Shaping a minibinder for a bacterial pyridoxamine 5'-phosphate oxidase family protein

The target was a bacterial protein of the pyridoxamine 5'-phosphate oxidase family, possibly a single domain. Its site combined several strands with neighboring helices and loops.

Target sequence: MNPDEPLFDKEDDTNLGRDSEPAIGERIYELLSQQPYGVLCVQGGGQPYGALVAFAFSEDLRHLSFVTPVTTRKYRLLNDCDQVAFVVDSRSTAADGVMEVEAVTATGRSLLIDDEGEFEHWAELLVRRHPYLKSFVKASTCALFRVDIVRFLHVMRFQEVRQWIPNGPS

Starting binder, 69 residues: PSAREIYERWQRAIAELLAVGERIIAEAADDDEDDDYLLDGELYLDKDGDPVGYKVTVWVNGKTFEAES

Co-folded model of the target and the binder:
Amino acid sequence: MNPDEPLFDKEDDTNLGRDSEPAIGERIYELLSQQPYGVLCVQGGGQPYGALVAFAFSEDLRHLSFVTPVTTRKYRLLNDCDQVAFVVDSRSTAADGVMEVEAVTATGRSLLIDDEGEFEHWAELLVRRHPYLKSFVKASTCALFRVDIVRFLHVMRFQEVRQWIPNGPS
Amino acid sequence: PSAREIYERWQRAIAELLAVGERIIAEAADDDEDDDYLLDGELYLDKDGDPVGYKVTVWVNGKTFEAES
Repeated sequence: MNPDEPLFDKEDDTNLGRDSEPAIGERIYELLSQQPYGVLCVQGGGQPYGALVAFAFSEDLRHLSFVTPVTTRKYRLLNDCDQVAFVVDSRSTAADGVMEVEAVTATGRSLLIDDEGEFEHWAELLVRRHPYLKSFVKASTCALFRVDIVRFLHVMRFQEVRQWIPNGPS
Repeated sequence: PSAREIYERWQRAIAELLAVGERIIAEAADDDEDDDYLLDGELYLDKDGDPVGYKVTVWVNGKTFEAES
């Protein structure tokens, strides 16, 4: 049903290859816990856009949330299309750390939250992680989105020649 | 360009966006008050998906500031 999925996903369905489901989930949880910002990927007219937003997430890894002003391009684009990706990576600055990059891509659907109970729940999680957002979550320009996560793609150790450049003969 | 080079370009663009946003926050903030803020960024991509610019939006205590490269 989704013919636009990246082909390299299919080649590494078992990239951790072990019966370590809790270990994979733990690594994803830790990465999301340690990184304050992620890149929200949206589209308009078929053109992809990236946006950097602060986020929070649920302990069961089924949802994440972010806030943005209603005046932003991402707010307008999300009203037209709810398909999103959300990328979080470890920021390694050491020379040997460049090869130790860890990243996740969550794919799913966004939902603008207008239910008071849901809004309060996610605003609390966001402010707990990002105390400086306390006033913004109460501002009239604050739009709060929840992303309902369909799956994660987890990648460790950056590989320069394989995963995302060739889609034909390599 | 290699995947590593593409990743490094993205990291530099994000770092520049954050640095600009942090400077705006610092210039708009009053050290004698509790300053709450939002830093929100957008990356401009070329047709190959490489970052060629950014827009940062900063909200500080009810006021909005923007910068682009």

All structures and binding effects here were computed, and none was measured. Each variant was built from, and compared with, the best design so far, called the parent. Replacements were always in the binder.

The first variant put glycine in place of Ala28, isoleucine in place of Tyr37, and phenylalanine in place of both Leu45 and Trp59. The predicted effect was strongly negative, with no reliable binding arrangement. Binder Tyr37 had rested on target Tyr132, and Trp59 on target Ser135, Phe136 and Ala139. Shrinking these aromatics may have hurt, but no single replacement could be blamed.

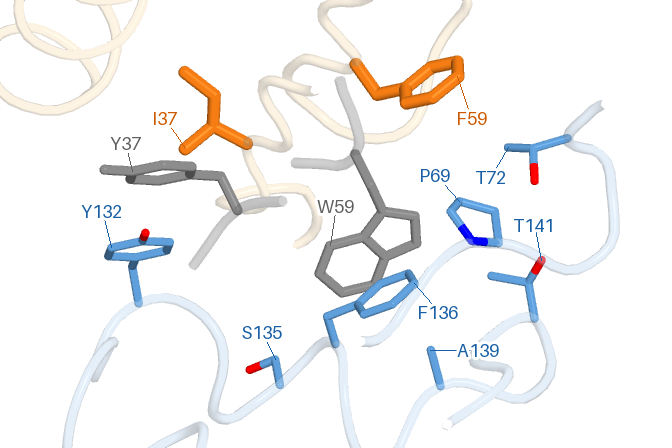
Trp59 to phenylalanine and Tyr37 to isoleucine, overlaid on the parent's pose near target Tyr132 and Phe136, with old side chains gray, new ones orange and target residues blue. The close-ups each come from a single predicted structure, whose polar contacts are dashed; a bond that most other predictions lack is treated as absent in the text.

Tyrosine in place of Leu38 had a large negative predicted effect. Leucine had nestled against target Pro69, Leu133 and Phe136. Tyrosine kept these partners and hydrogen-bonded to the target's Val67 backbone, but binder Asp40 lost its hydrogen bond to target Thr68. The ring probably crowded its neighbors.

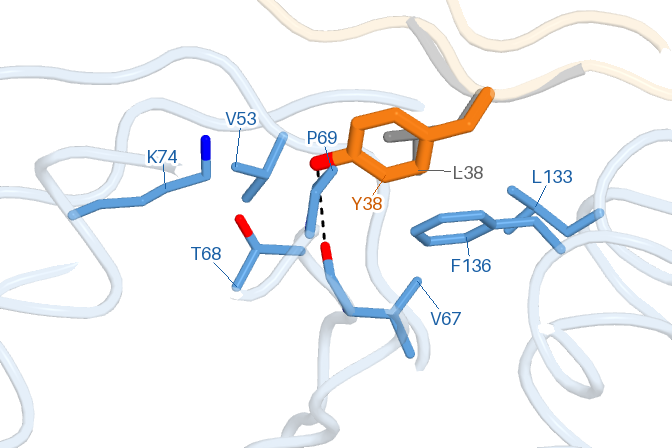
Leu38 to tyrosine, with target Val67, Thr68, Pro69, Leu133 and Phe136.

With phenylalanine in place of Leu38, the predicted effect was sharply negative, and the binder's placement became uncertain. Phenylalanine lacks tyrosine's hydroxyl, so ring bulk seemed the shared problem in this hydrophobic patch.

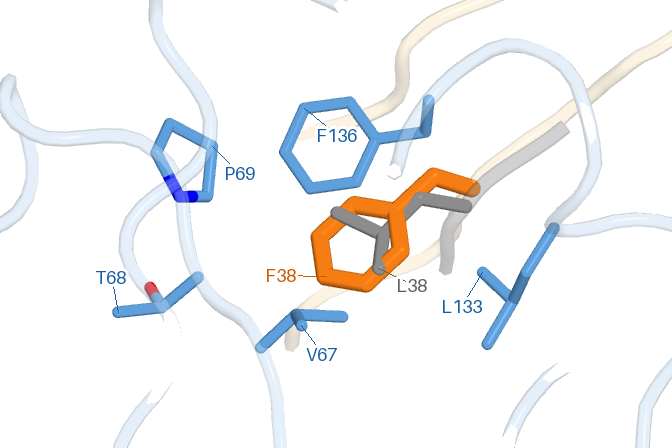
Leu38 to phenylalanine, with target Pro69, Leu133 and Phe136.

Next came threonine in place of Ser2, isoleucine in place of Leu17, glutamate in place of Asp40 and histidine in place of Leu43. The predicted effect was positive, and this variant became the parent. Ile17 leaned on target Leu52, which leucine had only grazed. Glu40 kept the hydrogen bond to target Thr68 and the salt bridge to Lys74. His43 retained a backbone bond to target Gly50 and added packing around it, while Thr2 made no lasting contact. Fuller packing may have outweighed losses elsewhere, including binder Tyr7's hydrogen bond to target Asp89, though no replacement was tested alone.

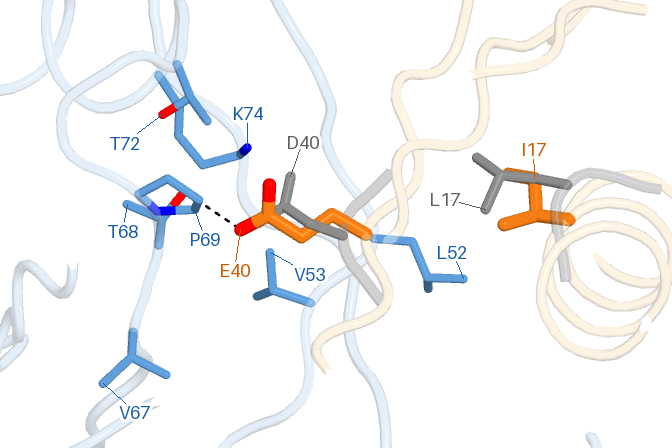
Asp40 to glutamate and Leu17 to isoleucine, with target Leu52, Thr68 and Lys74.

Glycine in place of Ala3, leucine in place of Gln11, alanine in place of Tyr37 and aspartate in place of Leu38 together had a strongly negative predicted effect. No dependable complex emerged. Removing the ring beside target Tyr132 and putting a charge against Leu133 and Phe136 were both plausible causes.

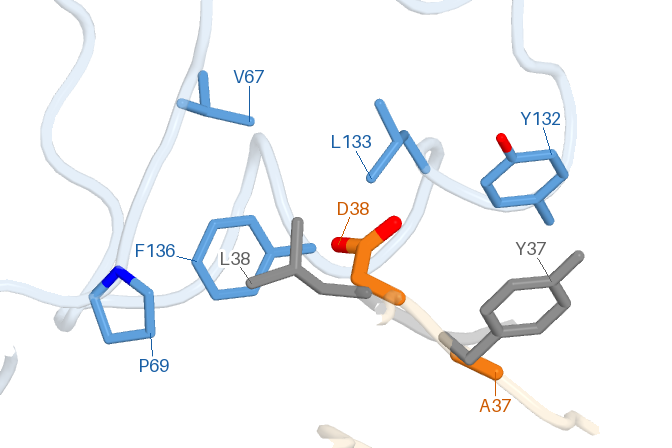
Leu38 to aspartate and Tyr37 to alanine, overlaid on the parent's pose near target Tyr132, Leu133 and Phe136.

For tryptophan in place of Leu18, the predicted effect was heavily negative, leaving the binder without a clear position. This helix leucine had lain against the target's Tyr37 and Leu52, where an indole probably had too little room.

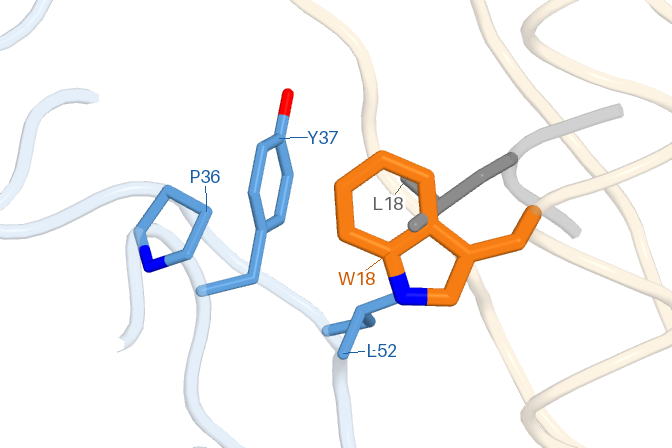
Leu18 to tryptophan, with target Pro36, Tyr37 and Leu52.

Arginine in place of Tyr7 gave a positive predicted effect and was carried forward. Tyrosine had packed against target Asp89, Val101 and Phe158. Arginine still touched Val101 and Phe158 but formed a salt bridge with Asp89. Its long stem and charged tip apparently suited a spot that was both hydrophobic and acidic.

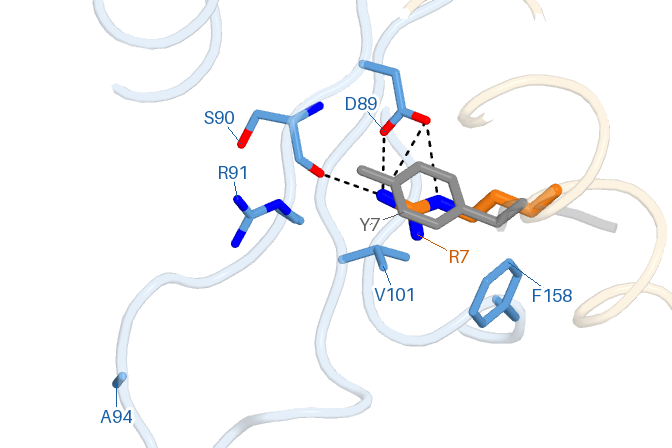
Tyr7 to arginine, with target Asp89, Val101 and Phe158.

Phenylalanine in place of Asp36 produced a large negative predicted effect. From a binder loop, aspartate had hydrogen-bonded to both the side chain and backbone of target Ser135. Phenylalanine touched target Tyr132, Lys134 and Ser135, but packing seemed a poor substitute for those bonds.

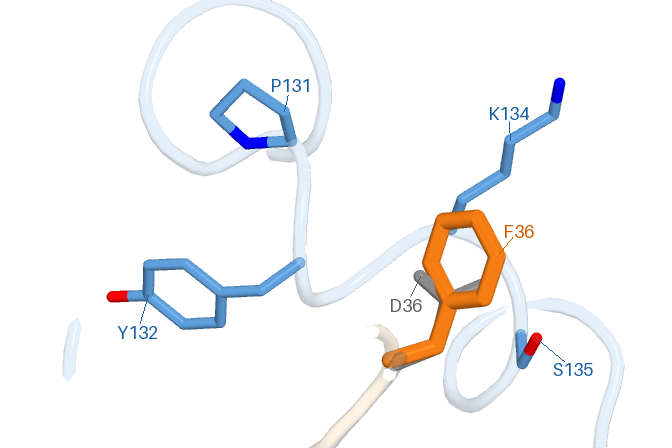
Asp36 to phenylalanine, with target Tyr132, Lys134 and Ser135.

The predicted effect of asparagine in place of Gly41 was severely negative, and the complex could not be modelled with confidence. Glycine, in the binder's first strand, had paired backbone to backbone with target Leu52. That close approach probably left no space for asparagine's side chain.

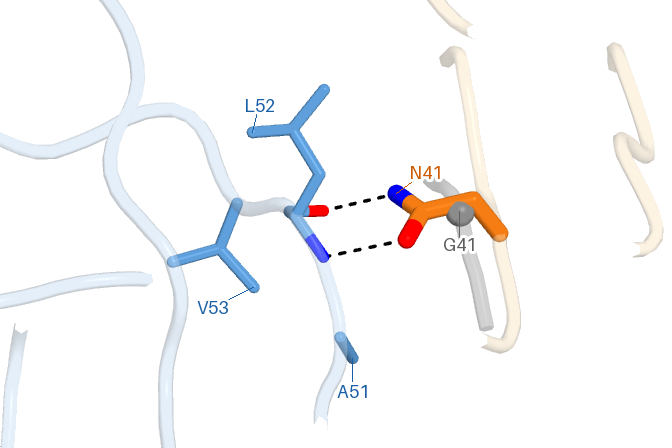
Gly41 to asparagine, with target Ala51, Leu52 and Val53.

Leucine in place of Gln11, this time alone, had a negative predicted effect. Glutamine had hydrogen-bonded to target Asp89, whereas leucine merely rested against Asp89 and Arg91. The acid had presumably lost a useful polar partner.

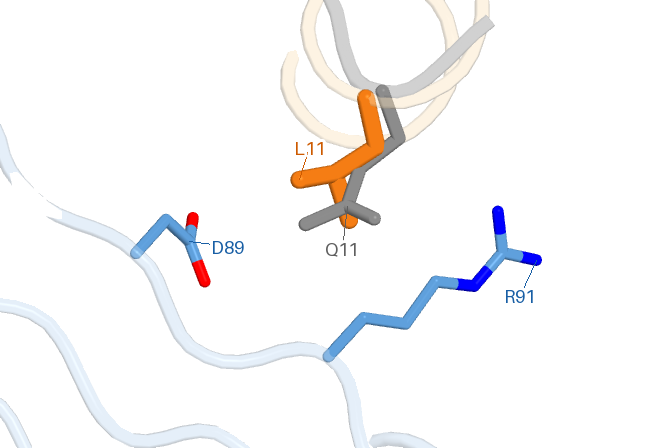
Gln11 to leucine, with target Asp89 and Arg91.

Another variant combined methionine in place of both Arg4 and Leu38, asparagine in place of Asp36 and isoleucine in place of Glu42. Its predicted effect was strongly negative, with no trustworthy placement. The original residues had touched target Met99, the Leu133 patch, Ser135 and Tyr49, respectively, and the cause could not be narrowed down.

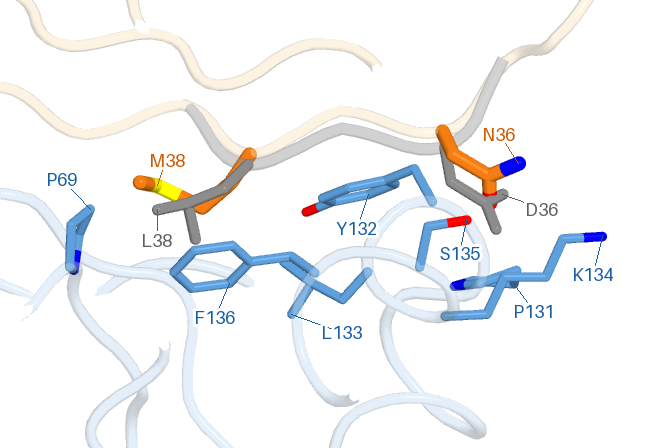
Asp36 to asparagine and Leu38 to methionine, with target Pro69, Leu133, Ser135 and Phe136.

With leucine in place of both Arg4 and Arg7, lysine in place of Glu40 and glutamine in place of Leu45, the predicted effect was deeply negative. The binding arrangement was unresolved. Leu7 could not form a salt bridge with target Asp89, and Lys40 would face a like charge in target Lys74, so either might have contributed.

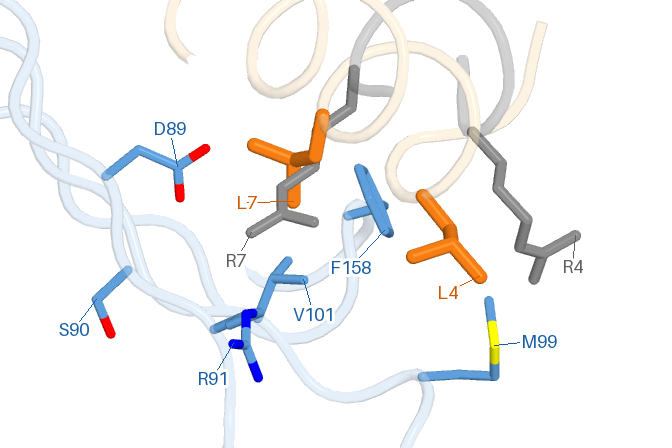
Arg7 and Arg4 to leucine, overlaid on the parent's pose near target Asp89, Met99 and Phe158.

Glutamine in place of Arg4 was essentially neutral in its predicted effect, and the parent stayed. Arginine's touch on target Met99 disappeared, as did binder Glu40's packing on target Thr68, suggesting that neither mattered much.

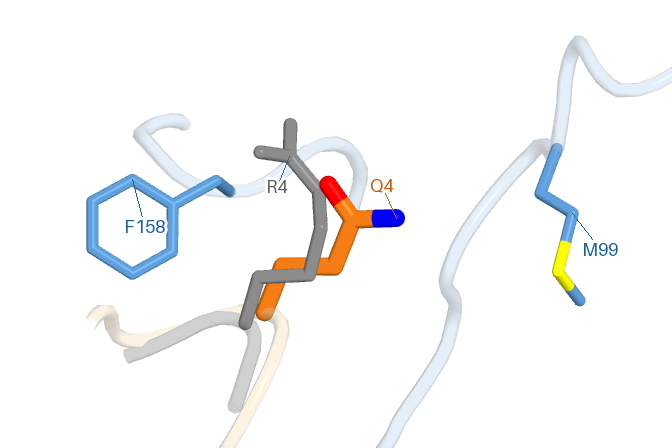
Arg4 to glutamine, with target Met99 and Phe158.

A strongly negative predicted effect followed from tyrosine in place of Arg4, asparagine in place of Asp36, lysine in place of Leu39 and isoleucine in place of Leu45. No convincing complex formed. Asp36 lost its charge beside target Ser135, and a new charge arrived where Leu39 had brushed target Tyr37 and Leu52, but their effects could not be separated.

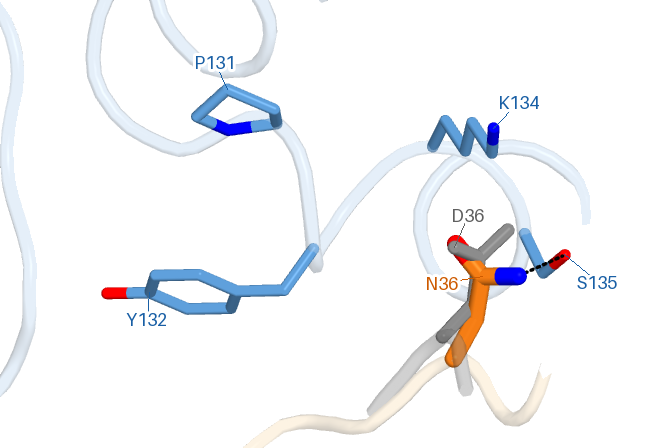
Asp36 to asparagine, with target Tyr132, Lys134 and Ser135.

For glutamate in place of Gln11, the predicted effect was negative. The hydrogen bond to target Asp89 gave way to packing on Arg91, and binder Arg7 lost touch with target Phe158. Like leucine, a charged glutamate cannot donate a side-chain hydrogen bond, and it may also have repelled Asp89.

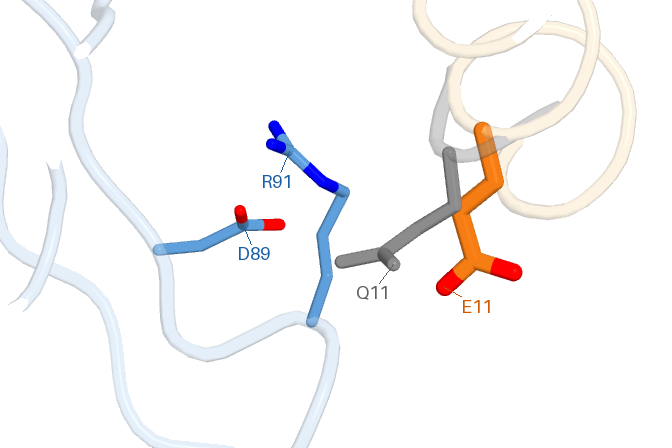
Gln11 to glutamate, with target Asp89 and Arg91.

Arginine in place of Gln11, tyrosine in place of both Leu18 and Leu38, and asparagine in place of Asp36 had a large negative predicted effect, leaving the placement in doubt. All had been contact positions. Tyrosine at 38 had already fared badly alone, though the other replacements may have added to the damage.

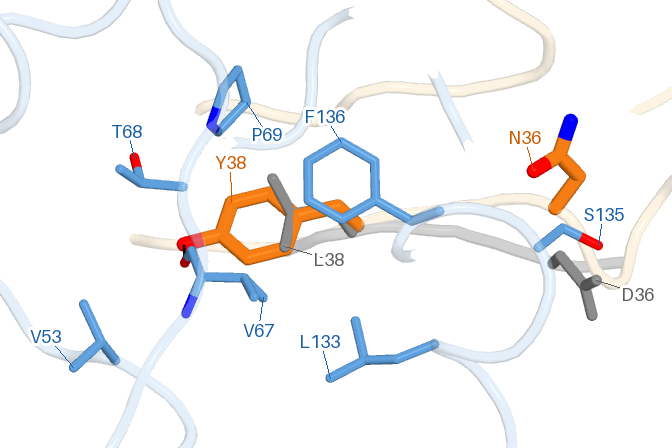
Leu38 to tyrosine and Asp36 to asparagine, with target Pro69, Leu133, Ser135 and Phe136.

The best design overall carried Thr2, Arg7, Ile17, Glu40 and His43. It was predicted to bind better than the starting design, with a confidently modelled interface.

Final sequence: PTAREIRERWQRAIAEILAVGERIIAEAADDDEDDDYLLEGEHYLDKDGDPVGYKVTVWVNGKTFEAES

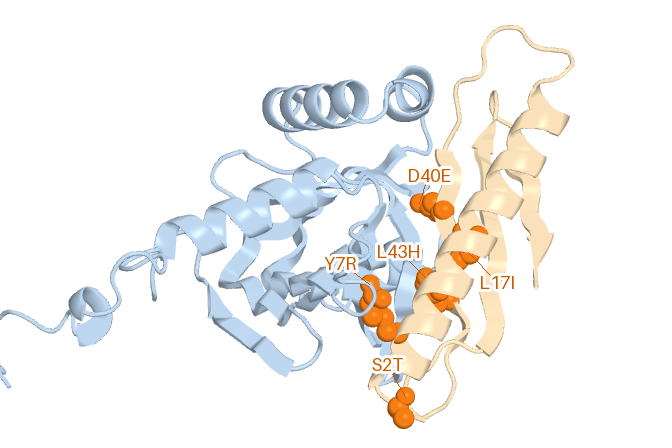
The final complex, with the target pale blue, the binder pale orange and the changed side chains as orange spheres.

For this target, the predictions favored a binder strand paired with target Gly50 and Leu52, with glycine at binder position 41. They favored leucine at binder positions 18 and 38, against target Leu52 and the Pro69, Leu133 and Phe136 patch, and disfavored the aromatic rings tried there. Target Asp89 was best served by arginine at 7 and a hydrogen-bonding glutamine at 11, rather than leucine or glutamate. Target Ser135 preferred aspartate to phenylalanine at 36.

The best design also kept an acid at 40 facing target Lys74, and binder Tyr37 and Trp59 against target Tyr132 and Phe136, though these positions were never changed alone. Binder position 4 tolerated glutamine. Overall, the predictions favored well-matched polar partners around compact hydrophobic contacts, and warned against adding bulk where the fit already appeared close.